The target is uS15c, a protein of the small subunit of the chloroplast ribosome, and the binder is a nanobody. The site is a largely helical surface that mixes nonpolar side chains with charged ones, many of them basic.

Target sequence: MIKNLSVRPSLIPREQRGSVESQVCYLTGRIKRLTEHLDLHGRDYSSQRGLWKIVGKRKRLLIYLFKKDRLRYKSLIGQLDMRGPR

Starting nanobody: QVQLVETGGGLVQAGGSLRLSCAASGNIHSLGPMGWFRQAPGKQRELVAAIDLQGDTNYADSVKGRFTISRDNTKGSVYLQMNSLKPEDTAVYYCAAEHPLSLSGEYAYWGRGTQVTVSS

A model of the two together, with the target as the first chain:
Amino acid sequence: MIKNLSVRPSLIPREQRGSVESQVCYLTGRIKRLTEHLDLHGRDYSSQRGLWKIVGKRKRLLIYLFKKDRLRYKSLIGQLDMRGPR
Amino acid sequence: QVQLVETGGGLVQAGGSLRLSCAASGNIHSLGPMGWFRQAPGKQRELVAAIDLQGDTNYADSVKGRFTISRDNTKGSVYLQMNSLKPEDTAVYYCAAEHPLSLSGEYAYWGRGTQVTVSS
Repeated sequence: MIKNLSVRPSLIPREQRGSVESQVCYLTGRIKRLTEHLDLHGRDYSSQRGLWKIVGKRKRLLIYLFKKDRLRYKSLIGQLDMRGPR
Repeated sequence: QVQLVETGGGLVQAGGSLRLSCAASGNIHSLGPMGWFRQAPGKQRELVAAIDLQGDTNYADSVKGRFTISRDNTKGSVYLQMNSLKPEDTAVYYCAAEHPLSLSGEYAYWGRGTQVTVSS
């Protein structure tokens, strides 16, 4: 039986939709891999500094999204199974 | 696995100063933002100061202008300079750290605490 899935909300062009979410997801994967790398290679200070930068960038994007669109923020956090400001 | 150990607590007269240190050991590269919390008897644990990996700080209103948090990311160390201490600053002070993937305010690692007692 084919269900009539009626509605994605129409896209509202205020920014490229999903670009913040996509960047956060990308950075989350980068942080996971880099943290695992540094767990094995603790003297790789170049990678350590890279980790510091991308952790900060991810947090700034999440703060931006929290202020701009609470529903997109909550959806993203649910996808990432994270805890944050509620 | 990371272990956090606080030092520098003690007894001090009102108006005095103390400097708390938090040393990290283990996989210090798994540390994100760090902070100091305190808990007085019969009260909830409260954030005193936090510092992220970029050095940006946040303070409880009750300590602004008196306390300064600082950090050495390479060592995973964090420090709390406490000036102009008051009896109401008496508490156990805890060092804590987020995991890099944690959201703000979700601290994964905790020290055992150090007692700070401010006498009048």

Numbering is sequential along each chain, rather than by an antibody scheme, and swaps always refer to the binder. All structures and outcomes below are computed predictions, with no experimental test behind them. Each candidate is compared with the baseline, the best design up to that point.

## Candidate 1: H29F

For the binder carrying H29F, predicted association with the target is favored over the baseline. In CDR1, H29 touches target L38 and G42 and hydrogen-bonds to Q48 and the G42 backbone. F29 instead lies against target G42, R43, Y45 and Q48, bonding to Q48 through its own backbone. A nonpolar ring may suit this patch, though the pose also shifts, bringing binder P100 onto target L51 and W52. The swap is kept.

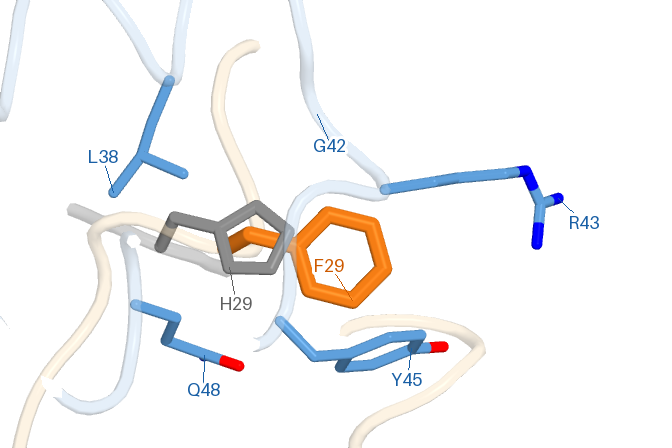
H29F beside target L38, G42, Y45 and Q48, with the old side chain gray, the new one orange and target residues blue. The close-ups each come from a single predicted structure, whose polar contacts are dashed; a bond that most other predictions lack is treated as absent in the text.

## Candidate 2: S30G/P33N/S102D

With S30G/P33N/S102D, the binder is predicted to underperform the baseline by a wide margin. In the baseline, P33 in CDR1 rests on target W52, while S30 and S102 only graze the surface. The variant cannot be placed reliably, so no single swap can be blamed.

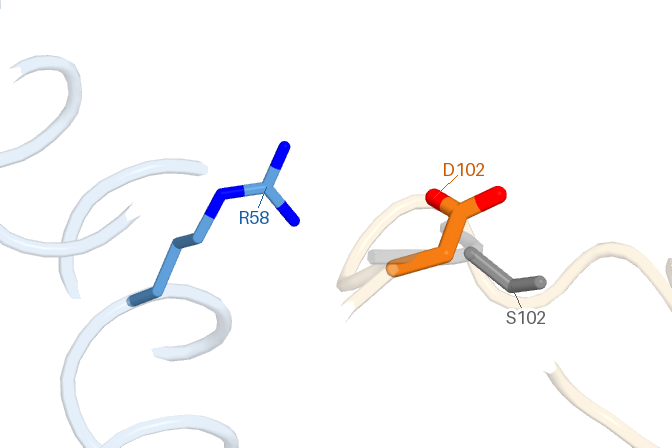
S102D near target R58, with the variant laid onto the baseline pose.

## Candidate 3: L31I/L101Y

The model says L31I/L101Y weakens the interface. Binder position 31 loses its faint contact with target W52. In CDR3, L101 lies against target T28, I31, K32 and P85; tyrosine keeps I31 and K32 but trades the others for T35. The pose shifts, and binder E98 loses its salt bridge to target K59 as D52 gains one. The ring may fit less well than leucine, but its effect is not isolated.

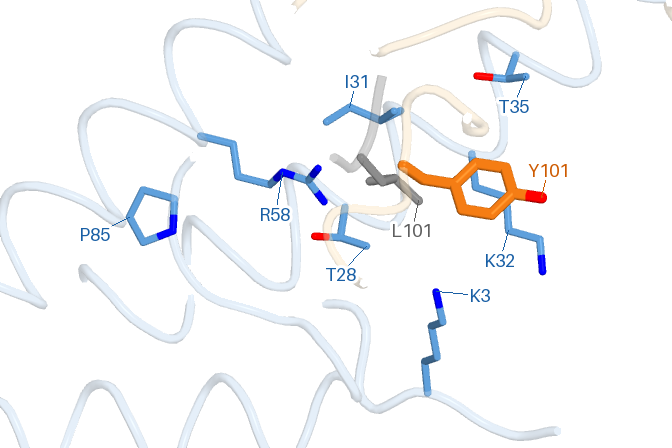
L101Y among target T28, I31, K32, T35 and P85.

## Candidate 4: G32A/L101I

If G32A/L101I is introduced, predicted binding goes down. A32 in CDR1 meets target W52 more fully than glycine does, but I101 loses leucine's contacts with target T28 and I31. In the shifted pose, binder N27 also leaves target D39. These losses may outweigh the added methyl group at position 32.

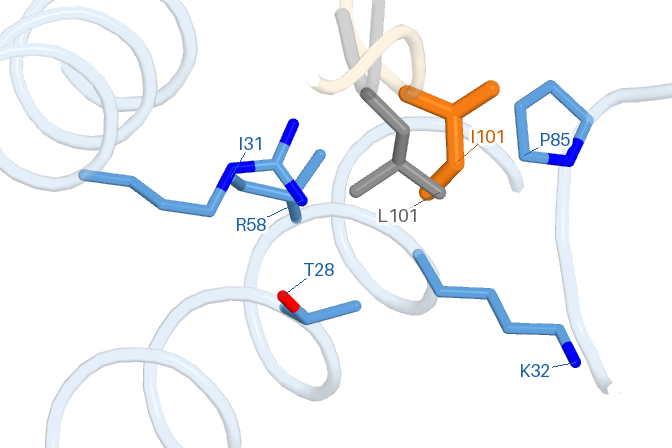
L101I near target T28, I31, K32 and P85.

## Candidate 5: S30T/P100L

S30T/P100L renders the binder more potent in the model. T30, like serine, only brushes target T35. In CDR3, P100 touches target L51 and W52, whereas L100 reaches I31, L51 and V55 and forms a backbone hydrogen bond to R58. The pose shifts, and binder D52 pairs with target K59. Leucine's reach into a nonpolar patch is a plausible cause, although the swaps are not separated. Both are carried forward.

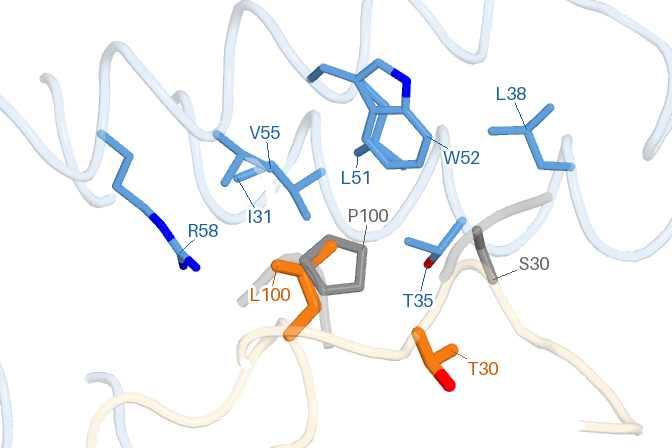
P100L and S30T with target I31, T35, L51, V55 and R58.

## Candidate 6: S102P/S104R/Y109G

The model suggests that S102P/S104R/Y109G leaves affinity far lower than before. The two CDR3 serines only skim target D81, and Y109 has no consistent contact. No dependable pose emerges. Proline and glycine could disturb the loop's shape, but the contacts offer no explanation.

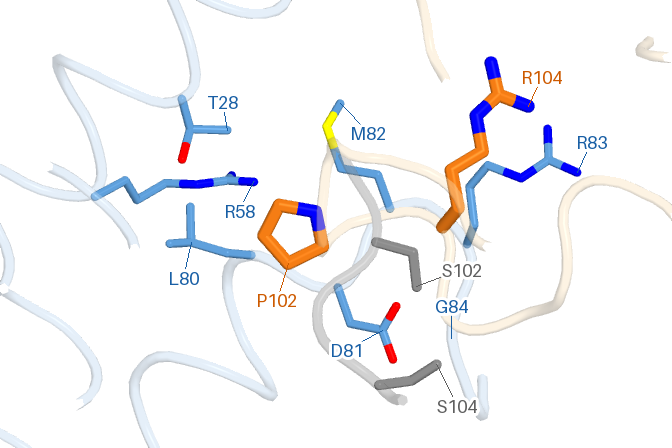
S102P and S104R near target D81 and R83, with the variant overlaid on the baseline pose.

## Candidate 7: D52E

For the D52E binder, modelled association is disfavored relative to the baseline. Either acid at this CDR2 position forms a salt bridge with target K59. With glutamate, however, binder L53 leaves target V55, Q54 leaves target G56, and D56 loses its own bridge to K59. The longer side chain may hold CDR2 away from the helix, a cost that new contacts at binder L101 do not repay.

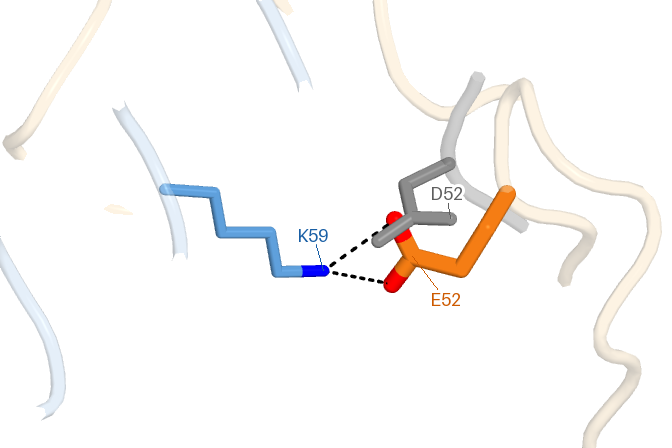
D52E beside target K59.

## Candidate 8: Q54F/H99N/L100I/S102P

The Q54F/H99N/L100I/S102P binder falls far short of the baseline in the prediction. Q54 in CDR2 normally hydrogen-bonds to the backbone of target W52, which a phenylalanine side chain cannot do. L100 covers the target's nonpolar patch, while H99 and S102 make little or no contact. The variant's placement is uncertain, leaving the cause unresolved.

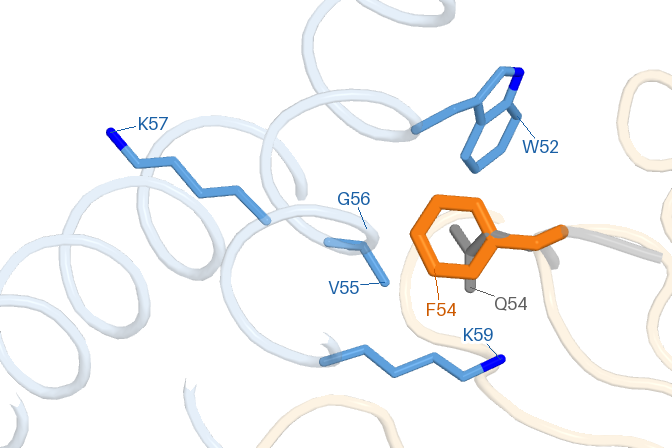
Q54F near target W52, V55 and G56, with the variant laid onto the baseline pose.

## Candidate 9: Q54Y/L101R/L103I/A108H

According to the model, Q54Y/L101R/L103I/A108H greatly weakens the interface. In the baseline, Q54 bonds to target W52, L101 touches target I31 and K32, L103 sits against target L62, I77 and L80, and A108 has no stable contact. Arginine near target K32 could be repelled, but without a reliable pose this is conjecture.

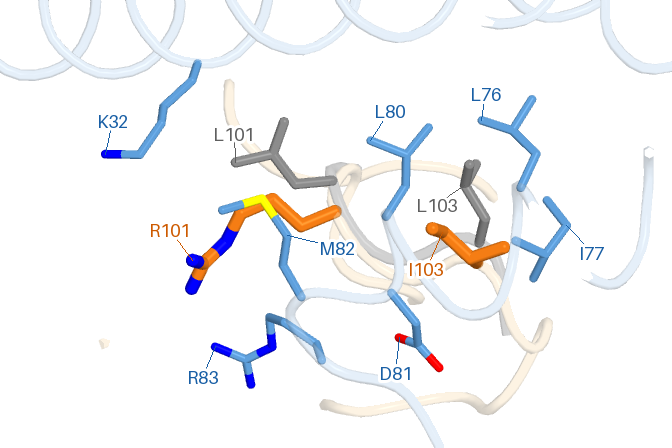
L103I and L101R near target K32, I77 and L80, with the variant overlaid on the baseline pose.

## Candidate 10: F29L/S102T/L103R

When F29L/S102T/L103R is made, predicted binding drops sharply. The swaps remove the ring lying on target L38, G42 and Q48, alter a marginal serine, and put a charge where L103 meets target L62, I77 and L80. Either the first or the last could be costly, but the model finds no convincing pose to tell them apart.

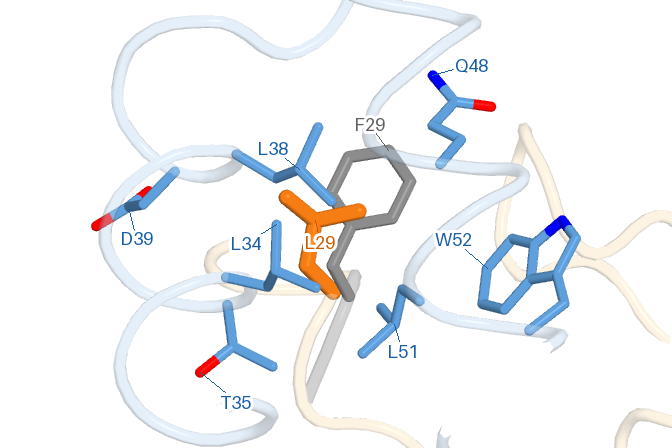
F29L near target L38, D39 and Q48, with the variant laid onto the baseline pose.

## Candidate 11: F29L/D56N/L103R/Y109F

F29L/D56N/L103R/Y109F makes the binder much less potent in the model, again with no settled pose. D56N removes a CDR2 charge that pairs with target K59, while Y109 has no lasting contact to lose. The recurrence of F29L and L103R casts suspicion on that pair without singling out either.

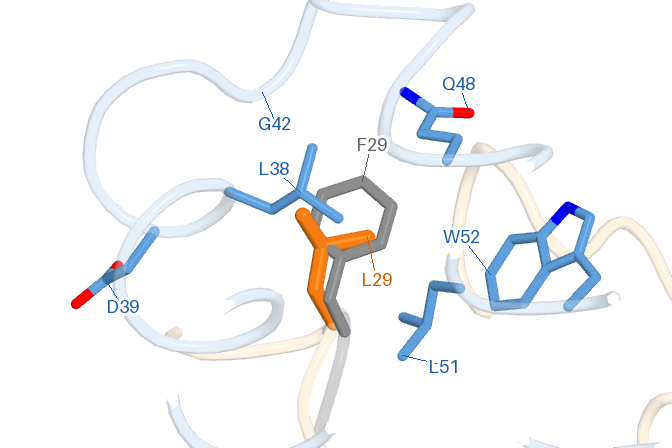
F29L near target L38, G42 and Q48, with the variant overlaid on the baseline pose.

## Candidate 12: N27T/F29W/S102N/Y109Q

The model suggests that N27T/F29W/S102N/Y109Q leaves affinity much lower. W29 keeps phenylalanine's contacts and adds a hydrogen bond to target D39. T27, however, loses asparagine's contact with D39 and its hydrogen bond to the target T35 backbone, and binder L100 leaves target I31. N102 and Q109 make no stable contact. The losses at positions 27 and 100 may matter more than the larger ring.

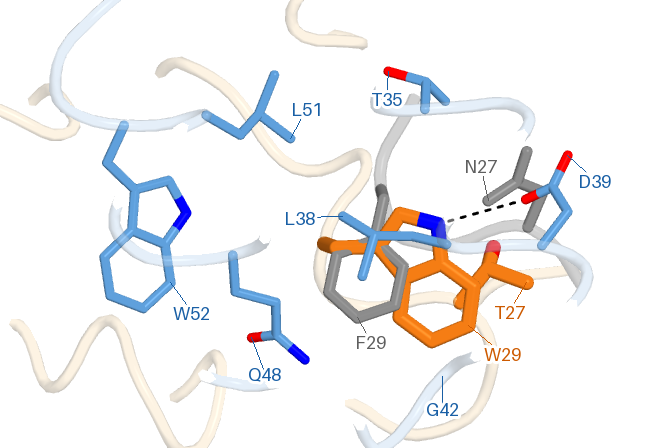
F29W and N27T with target T35, L38, D39, G42 and Q48.

## Candidate 13: P33T/H99S/L100I/L103V

For the binder carrying P33T/H99S/L100I/L103V, computed association is favored over the baseline. I100 retains leucine's contacts and adds target T35, while V103 retains target L62, I77 and L80 and adds R58. T33 grazes target K59, and S99 has no regular partner. The pose shifts, settling binder T30 on target T35 but breaking the D56 bridge to target K59. Compact branched side chains may seat CDR3 better, though no swap is isolated. All four are kept.

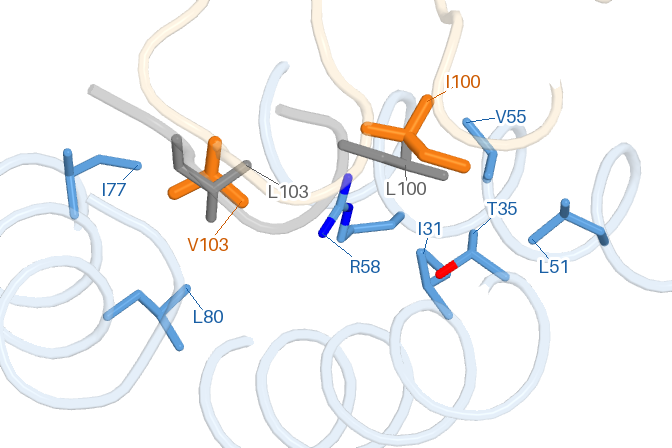
L103V and L100I with target I31, T35, V55, R58, I77 and L80.

## Candidate 14: Y107M

The Y107M binder is predicted to perform about like the baseline. Neither side chain at this CDR3 position contacts the target consistently, which fits the neutral result, although binder L101 loses touch with target P85. The baseline is unchanged.

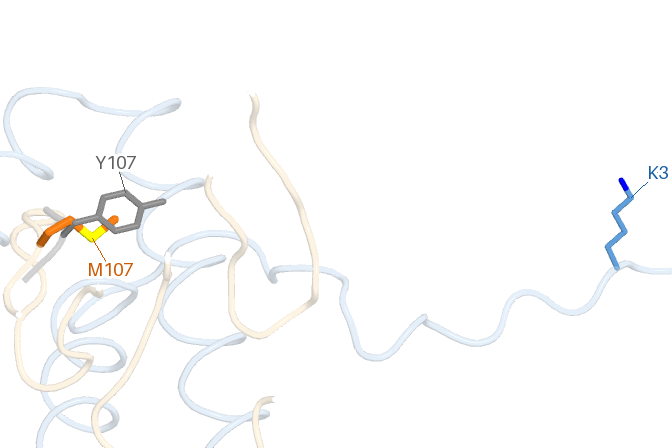
Y107M with target K3.

## Candidate 15: L101F

The model says L101F severely weakens the interface. Leucine touches target K32, T35 and P85, and phenylalanine exchanges K32 for I31. Binder I100 loses target T35, and D52 loses its salt bridge to target K59. The rigid ring may unsettle neighboring contacts, consistent with the earlier candidate containing tyrosine here.

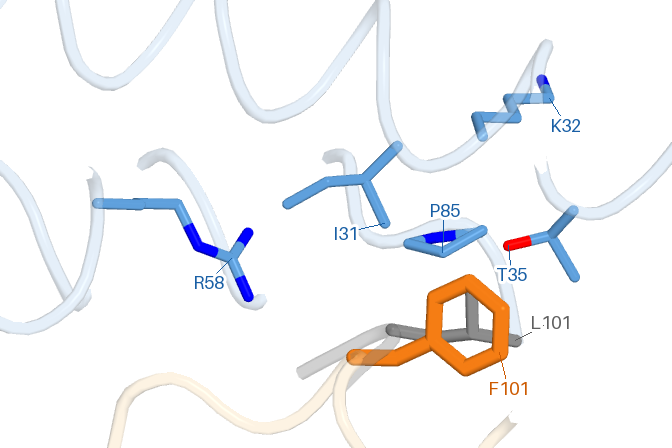
L101F among target I31, K32, T35 and P85.

## Candidate 16: F29L/S104F/G105A/E106D

If F29L/S104F/G105A/E106D is introduced, predicted binding falls steeply. L29 keeps target L38 but loses G42 and Q48, and binder N27 and T30 lose their hold on target T35. F104 gains target I77, D81 and P85, while A105 and D106 have no steady partners. New polar contacts also form to target R58 and K59, so the loosened CDR1 is the likeliest explanation.

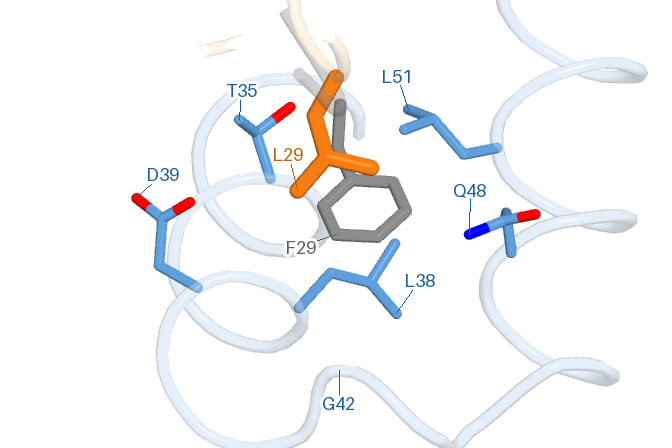
F29L near target T35, L38, G42 and Q48.

## Candidate 17: T30D/T33F

T30D/T33F renders the binder far less potent in the model. D30 only brushes target T35, where threonine rests firmly, and F33 grazes target K59 just as T33 does. A charge may be a poor substitute for threonine's methyl group, but these small contact changes do not explain so large a loss.

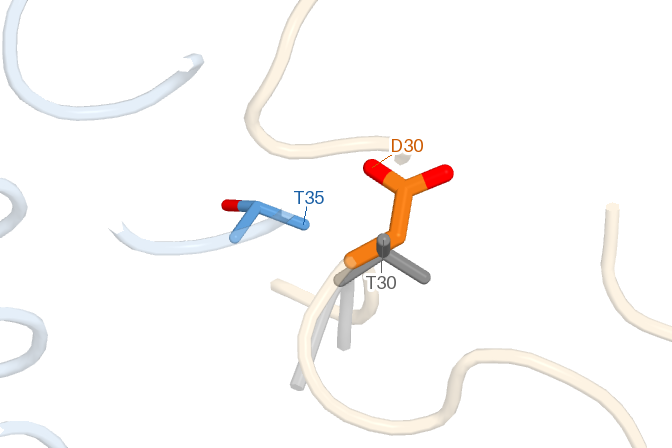
T30D beside target T35.

## Candidate 18: F29W/I100V/Y107M

The model suggests that F29W/I100V/Y107M leaves affinity higher than before. W29 keeps target L38, G42 and Q48, adds T35, and hydrogen-bonds to the L38 backbone. V100 gives up target T35 and L51 but holds I31, V55 and the backbone bond to R58. M107 has no steady contact and is neutral alone, which points to the other two swaps. Unlike in candidate 12, tryptophan here is accompanied by binder N27. All three swaps are kept.

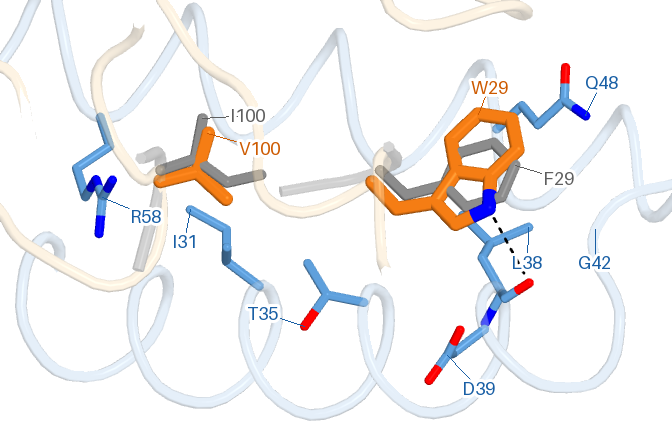
F29W and I100V with target I31, T35, L38, G42, Q48 and R58.

## Final design and target preferences

Candidate 18 is the best design overall, with a confidently modelled interface and predicted binding far better than at the start. It carries H29W/S30T/P33T/H99S/P100V/L103V/Y107M.

Final sequence: QVQLVETGGGLVQAGGSLRLSCAASGNIWTLGTMGWFRQAPGKQRELVAAIDLQGDTNYADSVKGRFTISRDNTKGSVYLQMNSLKPEDTAVYYCAAESVLSVSGEMAYWGRGTQVTVSS

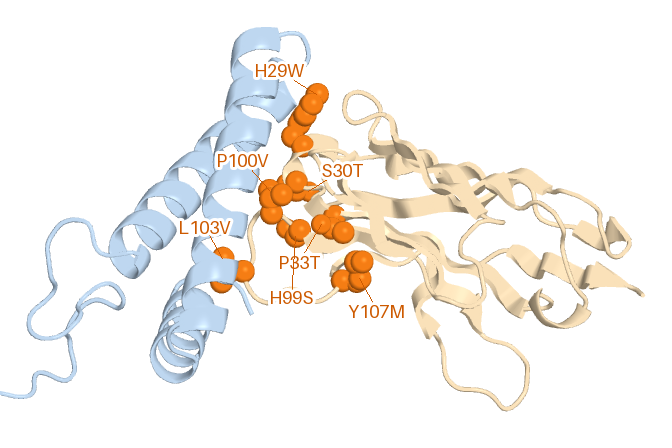
The final complex, with the target pale blue, the binder pale orange and side chains that differ from the start as orange spheres.

In CDR1, the predictions favor a large aromatic residue at position 29 over target L38, G42 and Q48, flanked by N27 and T30 against target T35. In CDR2, they favor aspartate at 52 to pair with target K59, while L53 covers target W52 and V55 and Q54 bonds to the W52 backbone. Framework residues N73 and T74 also rest on target W52. In CDR3, they favor modest aliphatic side chains: valine at 100 on target I31 and V55, with its backbone bonded to R58; leucine at 101 against target K32; and valine at 103 on target L62, I77 and L80.

The clearest swaps to avoid are phenylalanine at 101 and glutamate at 52, each disfavored on its own. Leucine at 29, arginine at 103, aromatic rings at 54 and replacements of S102 appear only in combinations predicted to do much worse, so they warrant caution, though their individual effects remain unknown.